# Editing a minibinder against a Nocardioides cyclic nucleotide-binding domain protein

The target was a cyclic nucleotide-binding domain-containing protein from Nocardioides, possibly a single domain of it. Its site was largely helical, with nonpolar side chains bordered by charged ones.

Target sequence: MAADPEIVEALGRTDLFSGLGRKHLTAIASQARLVHHAEGKDITEQGGGAAGFHLIKEGNASVHVNGQDRPGLGPGDYFGEISMIDGQPRSATVHAETEMTTISIPSWSFHPILEEEPEVAKVLLKVLCARLRAVESAR

Starting 73-residue minibinder: SKRRRRRLREFLKILEEMVEFAEERRRAYSKRYFENPDDREDRERYFEIMRILSQMYLIAKIAEKRVRKMLKE

Folding the sequences together gives this model.
């Protein structure tokens, strides 16, 4: 099944995937699902659905890490990318402040993407190197 | 093909270097962090750098394992 073009475009607009061409974006998008979250729901549910990448398509969320609030998230923002990559849960709580729709990629589906197309790793690493340089040079 | 295998070996070398780089940088920043514990901005910057380095390490390790398997095929 070909990936939804709207999902492909949304992933390509994120900084994490911005360097990927359409072929690789489509491969990642084909593993994604649209998930609806009711206002007031926490998006840290146990089981296989909590670990993974979540890009907010609609709605707003708040984030709590170790009991402290972080800046809120809205459309175009994402969370869970580290848990997607390393398969480990985080102590962050993401709370739907409105009805939300996310583009969600489970962590168990992400590793095969890297295994099938190791060139995806090359693109991701280039983005991460650029981010590292930017943070290192900020004072 | 021989060209494909050469390209994969070159890529593997880059991945191995990235793993070493991320490990070395994490150790260096960990040491620097303990030397400057009172600067809140340095603490937040330290955690962001460590997050990025952890992402780099994990992605490079996964790709490294796959490229090694491809070279055996």
């Amino acid at each position: 099944m070909a990936a939804d073009p709207e999902i492909v475009e949304a992933l390509g607009r994120t900084d994490l995937f911005s360097g990927l061409g359409r072929k690789h974006l489509t491969a990642i998008a084909s593993q994604a699902r649209l998930v609806h979250h009711a206002e007031g729901k926490d998006i840290t549910e146990q089981g296989g659905g909590a670990a993974g990448f979540h890009l907010i398509k609609e709605g707003n969320a708040s984030v709590h890490v170790n009991g402290q609030d972080r800046p809120g998230l809205g459309p175009g923002d994402y969370f869970g990318e580290i848990s997607m990559i390393d398969g480990q849960p985080r102590s962050a709580t993401v709370h739907a402040e409105t009805e939300m729709t996310t583009i969600s990629i489970p962590s168990w589906s992400f590793h095969p993407i890297l295994e099938e197309e190791p060139e995806v790793a090359k693109v991701l690493l280039k983005v991460l190197c650029a981010r590292l340089r930017a943070v290192e040079s900020a004072r | 093909s021989k060209r494909r295998r050469r390209r994969l070996r070159e890529f593997l070398k880059i991945l191995e270097e990235m793993v070493e780089f991320a490990e070395e940088r994490r150790r260096a920043y960990s040491k620097r962090y303990f030397e400057n514990p009172d600067d809140r901005e340095d603490r937040e910057r330290y955690f962001e750098i460590m997050r990025i380095l952890s992402q780099m390490y994990l992605i490079a390790k996964i790709a490294e394992k796959r490229v090694r398997k491809m070279l055996k095929e």

The binder's first and third helices lay against target Ile85, Leu125, Leu128 and Leu132, extending to Pro118 at one end and Glu136 at the other. All structures and changes in binding were computed, not measured. Each variant was made by editing the template, the best binder design up to that point.

Variant 1. Modeling suggested that, with leucine in place of Ile59, the binder gained affinity. Both side chains touched target Ile85, Leu124 and Leu125, but leucine exchanged Ala121 for Leu114. Branching farther from the backbone probably suited this nonpolar pocket. This variant became the template.

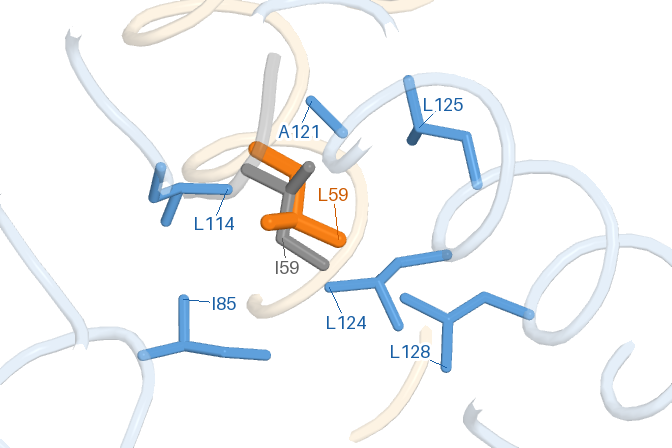
Leucine (orange) in place of Ile59 (gray), with target residues in blue, including Ile85, Leu114 and Leu124. Only one of the repeated predictions is pictured each time, with dashes for its possible hydrogen bonds; a bond that most other predictions lack is treated as absent in the text.

Variant 2. With glutamine in place of Arg45, leucine in place of Arg51 and phenylalanine in place of Leu59, the predicted interaction kept about the same strength. The binder shifted, and Phe59 reached target Leu16 and Phe110, perhaps offsetting its lost contacts with Ile85 and Leu114. The template was unchanged.

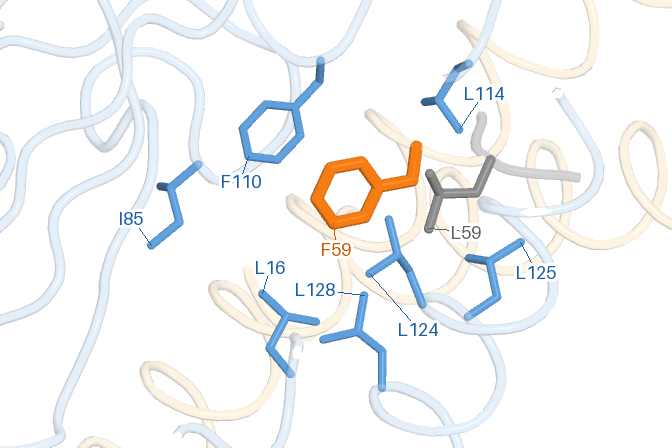
Phenylalanine in place of Leu59, with target Leu16, Phe110, Leu124 and Leu128.

Variant 3. Valine in place of Leu59 and leucine in place of Ala60 made a much weaker predicted binder. Val59 no longer reached target Ile85 or Leu114, while Leu60 rested against target Leu125. An underfilled pocket or crowding beside it could have been responsible.

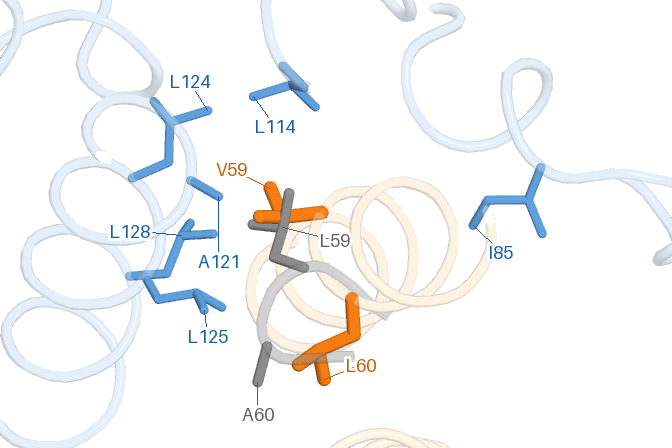
Valine in place of Leu59 and leucine in place of Ala60, with target Ile85, Leu114 and Leu125.

Variant 4. Tryptophan in place of Met56 amounted to a large loss for predicted binding. The ring kept target Leu125 but traded Leu128 for Cys129 and Leu132, and binder Phe21 lost its own contact with Leu132. A rigid, bulky ring apparently disturbed packing where flexible methionine had fitted.

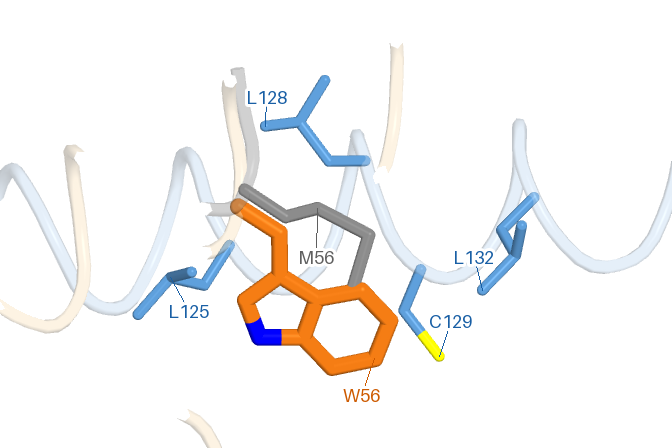
Tryptophan in place of Met56, with target Leu125, Leu128, Cys129 and Leu132.

Variant 5. With glycine in place of Glu44, modeling suggested that the binder roughly retained its affinity. A salt bridge to target Arg70 disappeared, so that charge pair probably contributed little, or new packing elsewhere compensated. The edit was not carried forward.

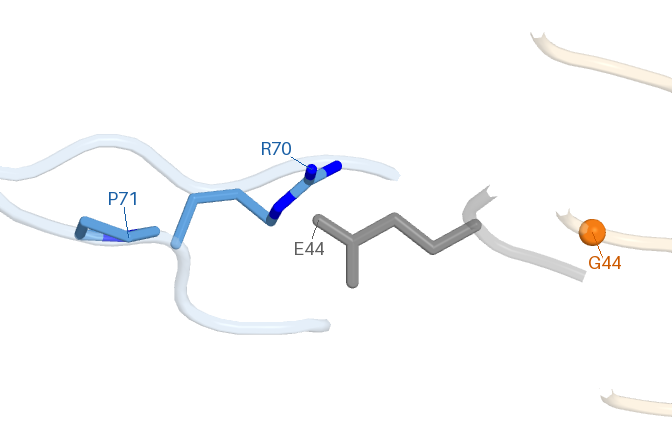
Glycine in place of Glu44, with target Arg70 and Pro71.

Variant 6. With tyrosine in place of Phe47 and phenylalanine in place of Leu53, the modeled interaction lost much of its strength. Position 47 made no lasting target contact in either form. Phe53 still touched target Leu132, but binder Phe21 no longer did, and binder Arg25 and Tyr29 lost their polar bonds to target Glu136. The larger side chain may have pushed the first helix away.

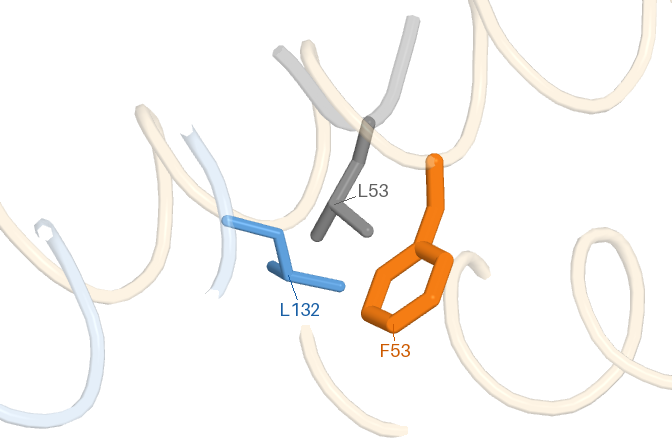
Phenylalanine in place of Leu53, with target Leu132.

Variant 7. Leucine in place of Phe11, glutamine in place of Met18 and tyrosine in place of Phe21 gave a weaker predicted binder. All three kept their target partners, and Leu11 added Glu119. Setting polar groups against target Leu125 and Leu132 may have been costly, although the edits' effects could not be separated.

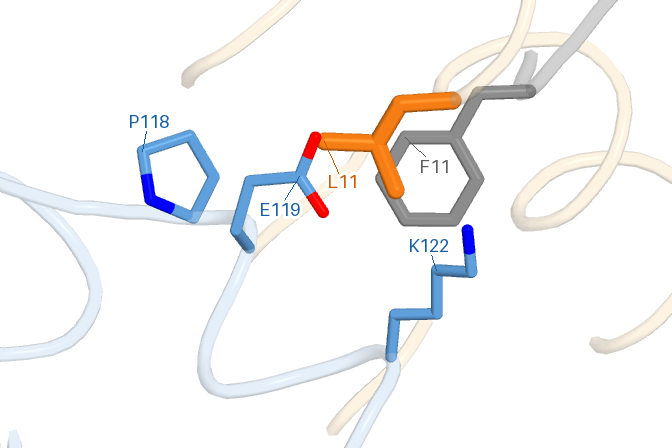
Leucine in place of Phe11, with target Pro118, Glu119 and Lys122.

Variant 8. Phenylalanine in place of Gln55 counted as a loss for predicted binding. The side chain left target Ile82 for Leu16, Glu81, Ile85 and Leu128, while binder Arg66 lost its salt bridge to target Glu116. Accommodating the ring may have cost more elsewhere than it gained locally.

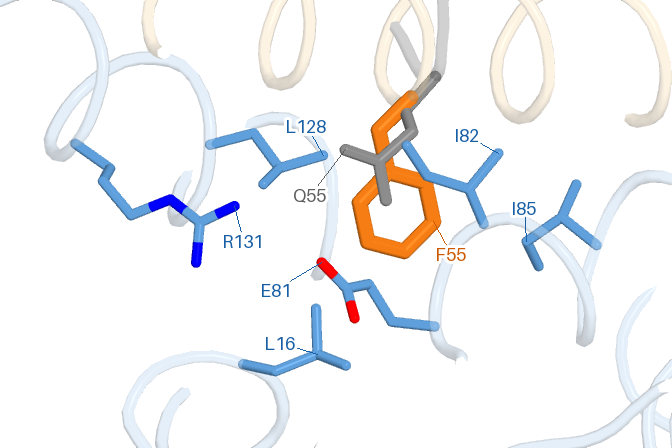
Phenylalanine in place of Gln55, with target Leu16, Glu81, Ile82, Ile85 and Leu128.

Variant 9. With valine in place of Arg25, serine in place of Met56 and glutamate in place of Met70, modeling suggested a steep fall in affinity. No reliable bound arrangement emerged. In the template, Arg25 had paired with target Glu136, Met56 had covered Leu125 and Leu128, and Met70 had touched Pro118. Each edit removed the charge or nonpolar character suited to those target partners.

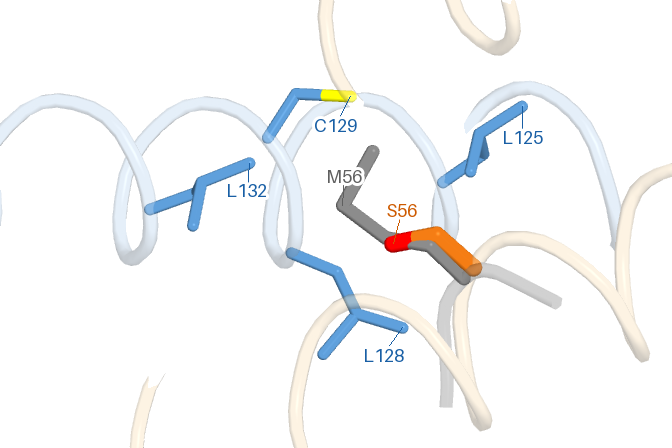
Serine in place of Met56, with target Leu125 and Leu128.

Variant 10. With lysine in place of Glu44, methionine in place of Ile49 and asparagine in place of Ile52, the predicted interaction weakened greatly. The binder could not be placed with confidence. Ile52 had nestled among target Leu128, Arg131 and Leu132, where an amide probably fitted poorly. Lys44 might also have repelled target Arg70, and Met49 might have altered packing on target Val135.

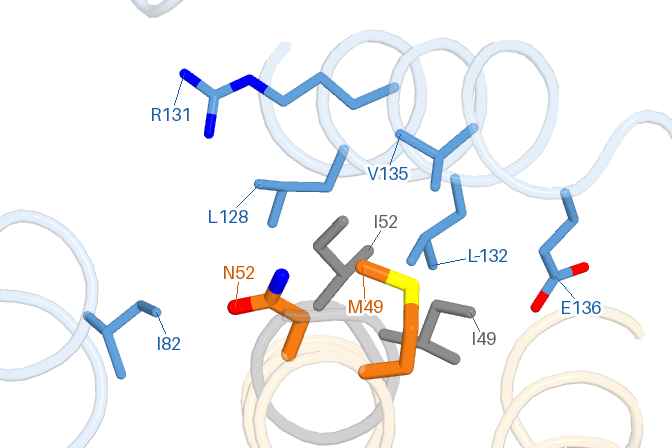
Asparagine in place of Ile52 and methionine in place of Ile49, with target Leu128, Leu132 and Val135.

Variant 11. Glutamate in place of Lys13 and aspartate in place of Arg51 produced a stronger predicted binder. Position 13 had no persistent target contact before or after. Position 51 gave up target Ile82 and only grazed Arg90. These contacts did not explain the gain, although reducing the binder's positive charge may have helped. Both edits entered the template.

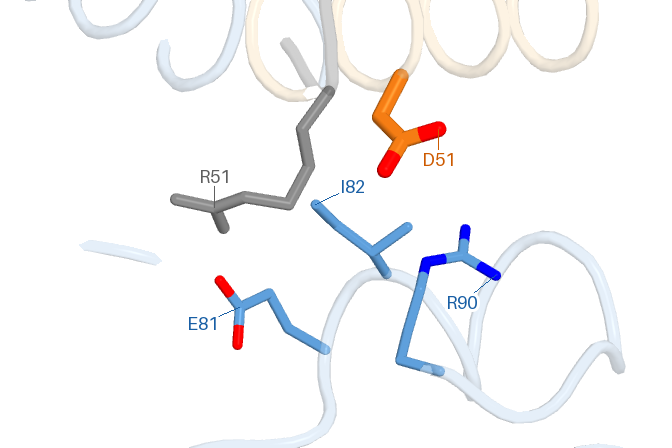
Aspartate in place of Arg51, with target Glu81, Ile82 and Arg90.

Variant 12. Tyrosine in place of Leu15, threonine in place of Ile52 and asparagine in place of Val67 were together a large loss for predicted binding. The binder's position became uncertain. Leu15 had only brushed target Leu125, whereas Ile52 had lain against target Leu128, Arg131 and Leu132, and Val67 against Pro118. Polar replacements probably suited those surfaces poorly, though tyrosine's bulk could also have mattered.

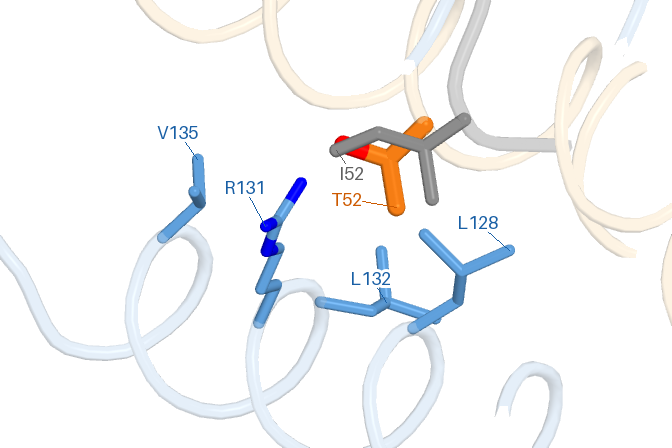
Threonine in place of Ile52, with target Leu128, Arg131 and Leu132.

Variant 13. Modeling suggested that, with leucine in place of Phe11 and tryptophan in place of Phe47, the binder lost much of its affinity. Trp47 found no stable target partner. Leu11 kept target Pro118 and Lys122 and added Glu119, while the hydrogen bond from binder Arg66 moved from the backbone of target Glu116 to that of Glu115. These modest changes did not account for so large a loss.

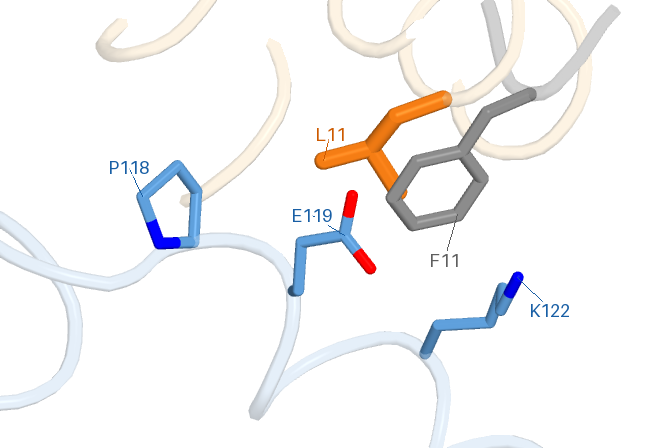
Leucine in place of Phe11, beside target Pro118, Glu119 and Lys122.

Variant 14. With histidine in place of Tyr29, tryptophan in place of Phe47 and leucine in place of Gln55, the predicted interaction gained strength. His29 preserved the hydrogen bond to target Glu136, and Trp47 made no lasting contact. Leu55 kept target Ile82 and Leu128 and added Ile85 and Asp86. Leucine plausibly supplied nonpolar packing without phenylalanine's bulk, but it was not tested alone. All three edits entered the template.

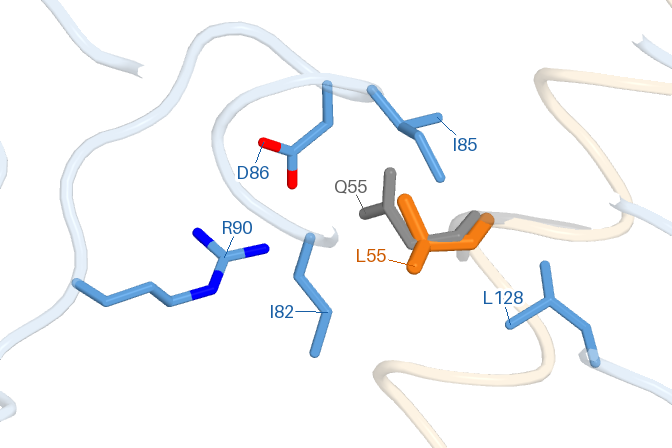
Leucine in place of Gln55, with target Ile82, Ile85, Asp86 and Leu128.

Variant 15. Valine in place of Glu48 and lysine in place of Met56 made a far weaker predicted binder, with no dependable model of the complex. Glu48 had touched target Val135, and Met56 target Leu125 and Leu128. The cost of burying a charge between those leucines was a likely explanation.

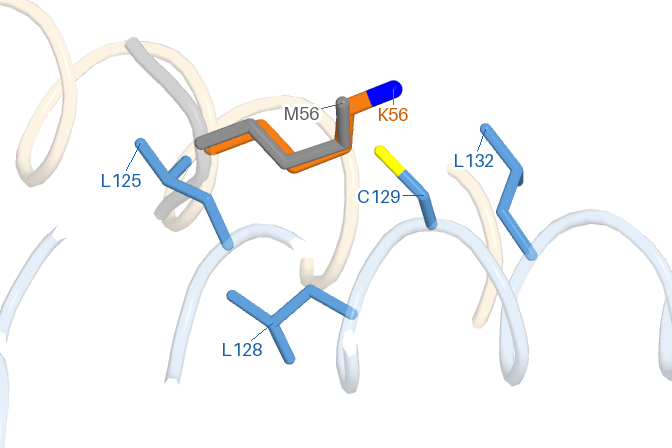
Lysine in place of Met56, with target Leu125 and Leu128.

Variant 16. Leucine in place of Phe11 and alanine in place of Glu48 amounted to a large loss for computed binding. Ala48 scarcely reached target Val135. Leu11 again met target Pro118, Glu119 and Lys122, while binder Ile62 and Ala63 lost contacts nearby. Every variant containing Leu11 had fared worse, which suggested, without proving, that the aromatic ring mattered.

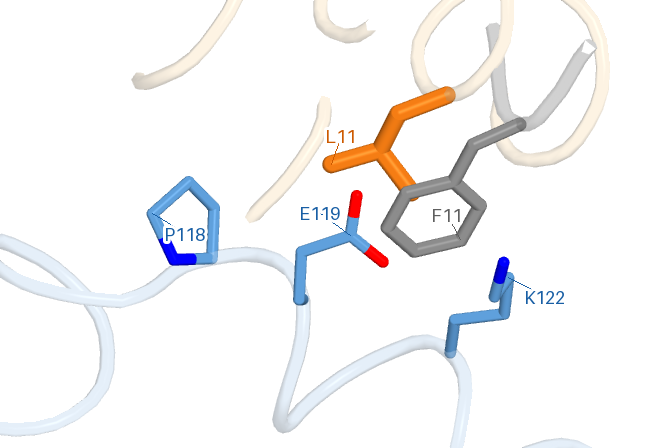
Leucine in place of Phe11, near target Pro118, Glu119 and Lys122.

Variant 17. With glutamine in place of Arg45, leucine in place of Ile49 and isoleucine in place of Leu59, modeling suggested that the binder lost affinity. Gln45 kept a hydrogen bond to the target backbone at Val135 but lost those at Glu136 and Ala138. Leu49 still touched Val135. Ile59 gave up target Leu114, consistent with the earlier preference for leucine.

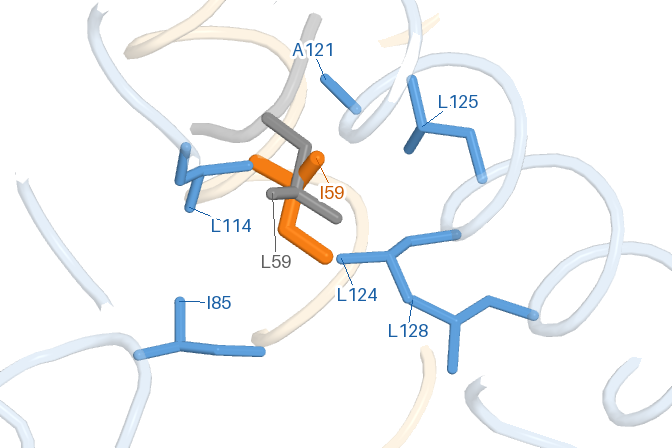
Isoleucine in place of Leu59, with target Ile85, Leu114 and Ala121.

Variant 18. With glutamine in place of Arg45, valine in place of Ile49 and lysine in place of Ala60, the predicted interaction stayed about as strong. Gln45 hydrogen-bonded to the backbone of target Val135, Val49 moved from Val135 to target Leu132, and Lys60 only skimmed target Leu125. New contacts from the binder's first helix may have balanced the lost hydrogen bonds. The template was retained.

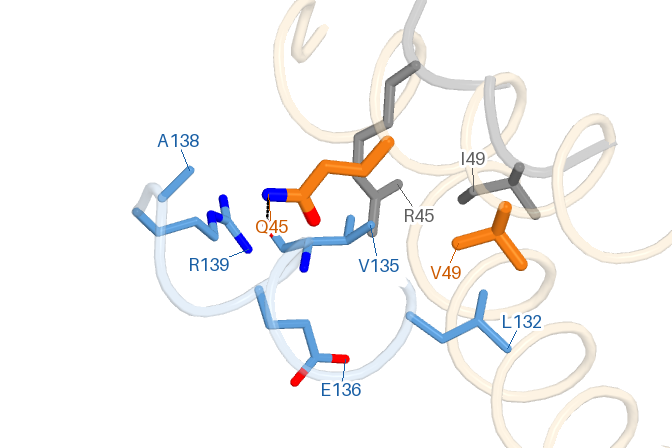
Glutamine in place of Arg45 and valine in place of Ile49, with target Leu132, Val135 and Arg139.

The best design was variant 14, predicted to bind far better than the starting design. It had accumulated Glu13, His29, Trp47, Asp51, Leu55 and Leu59.

Final sequence: SKRRRRRLREFLEILEEMVEFAEERRRAHSKRYFENPDDREDRERYWEIMDILSLMYLLAKIAEKRVRKMLKE

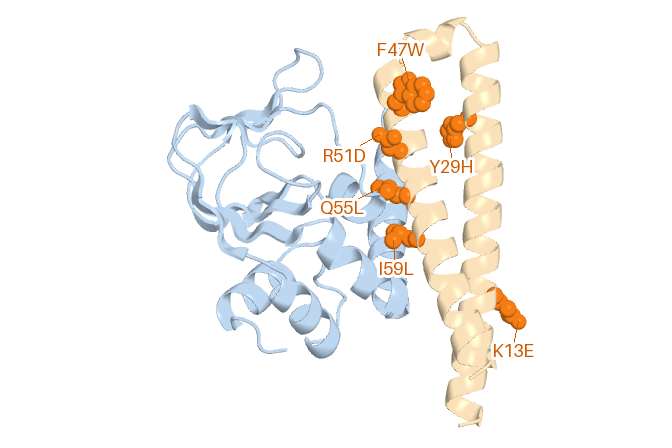
The final complex, with the target pale blue, the binder pale orange and side chains that differ from the start as orange spheres.

Against this target, the predictions favored medium-sized nonpolar side chains along the binder's third helix. Ile52 and Met56 covered the target helix bearing Leu125, Leu128 and Leu132, Leu55 met target Ile82 and Ile85, and Leu59 reached target Leu114. Of the adopted edits, only Leu59 was shown to help by itself. At the ends of the site, the favored design held aromatic Phe11 against target Pro118 and Lys122, Arg66 against target Glu116, and hydrogen-bond donors at binder positions 25, 29 and 45 around target Glu136.

The predictions argued against bulky rings at binder positions 55 and 56. Less certainly, because these edits came in combinations, they also disfavored a ring at 53, polar or charged side chains at 52 and 56, valine at 59 and leucine at 11.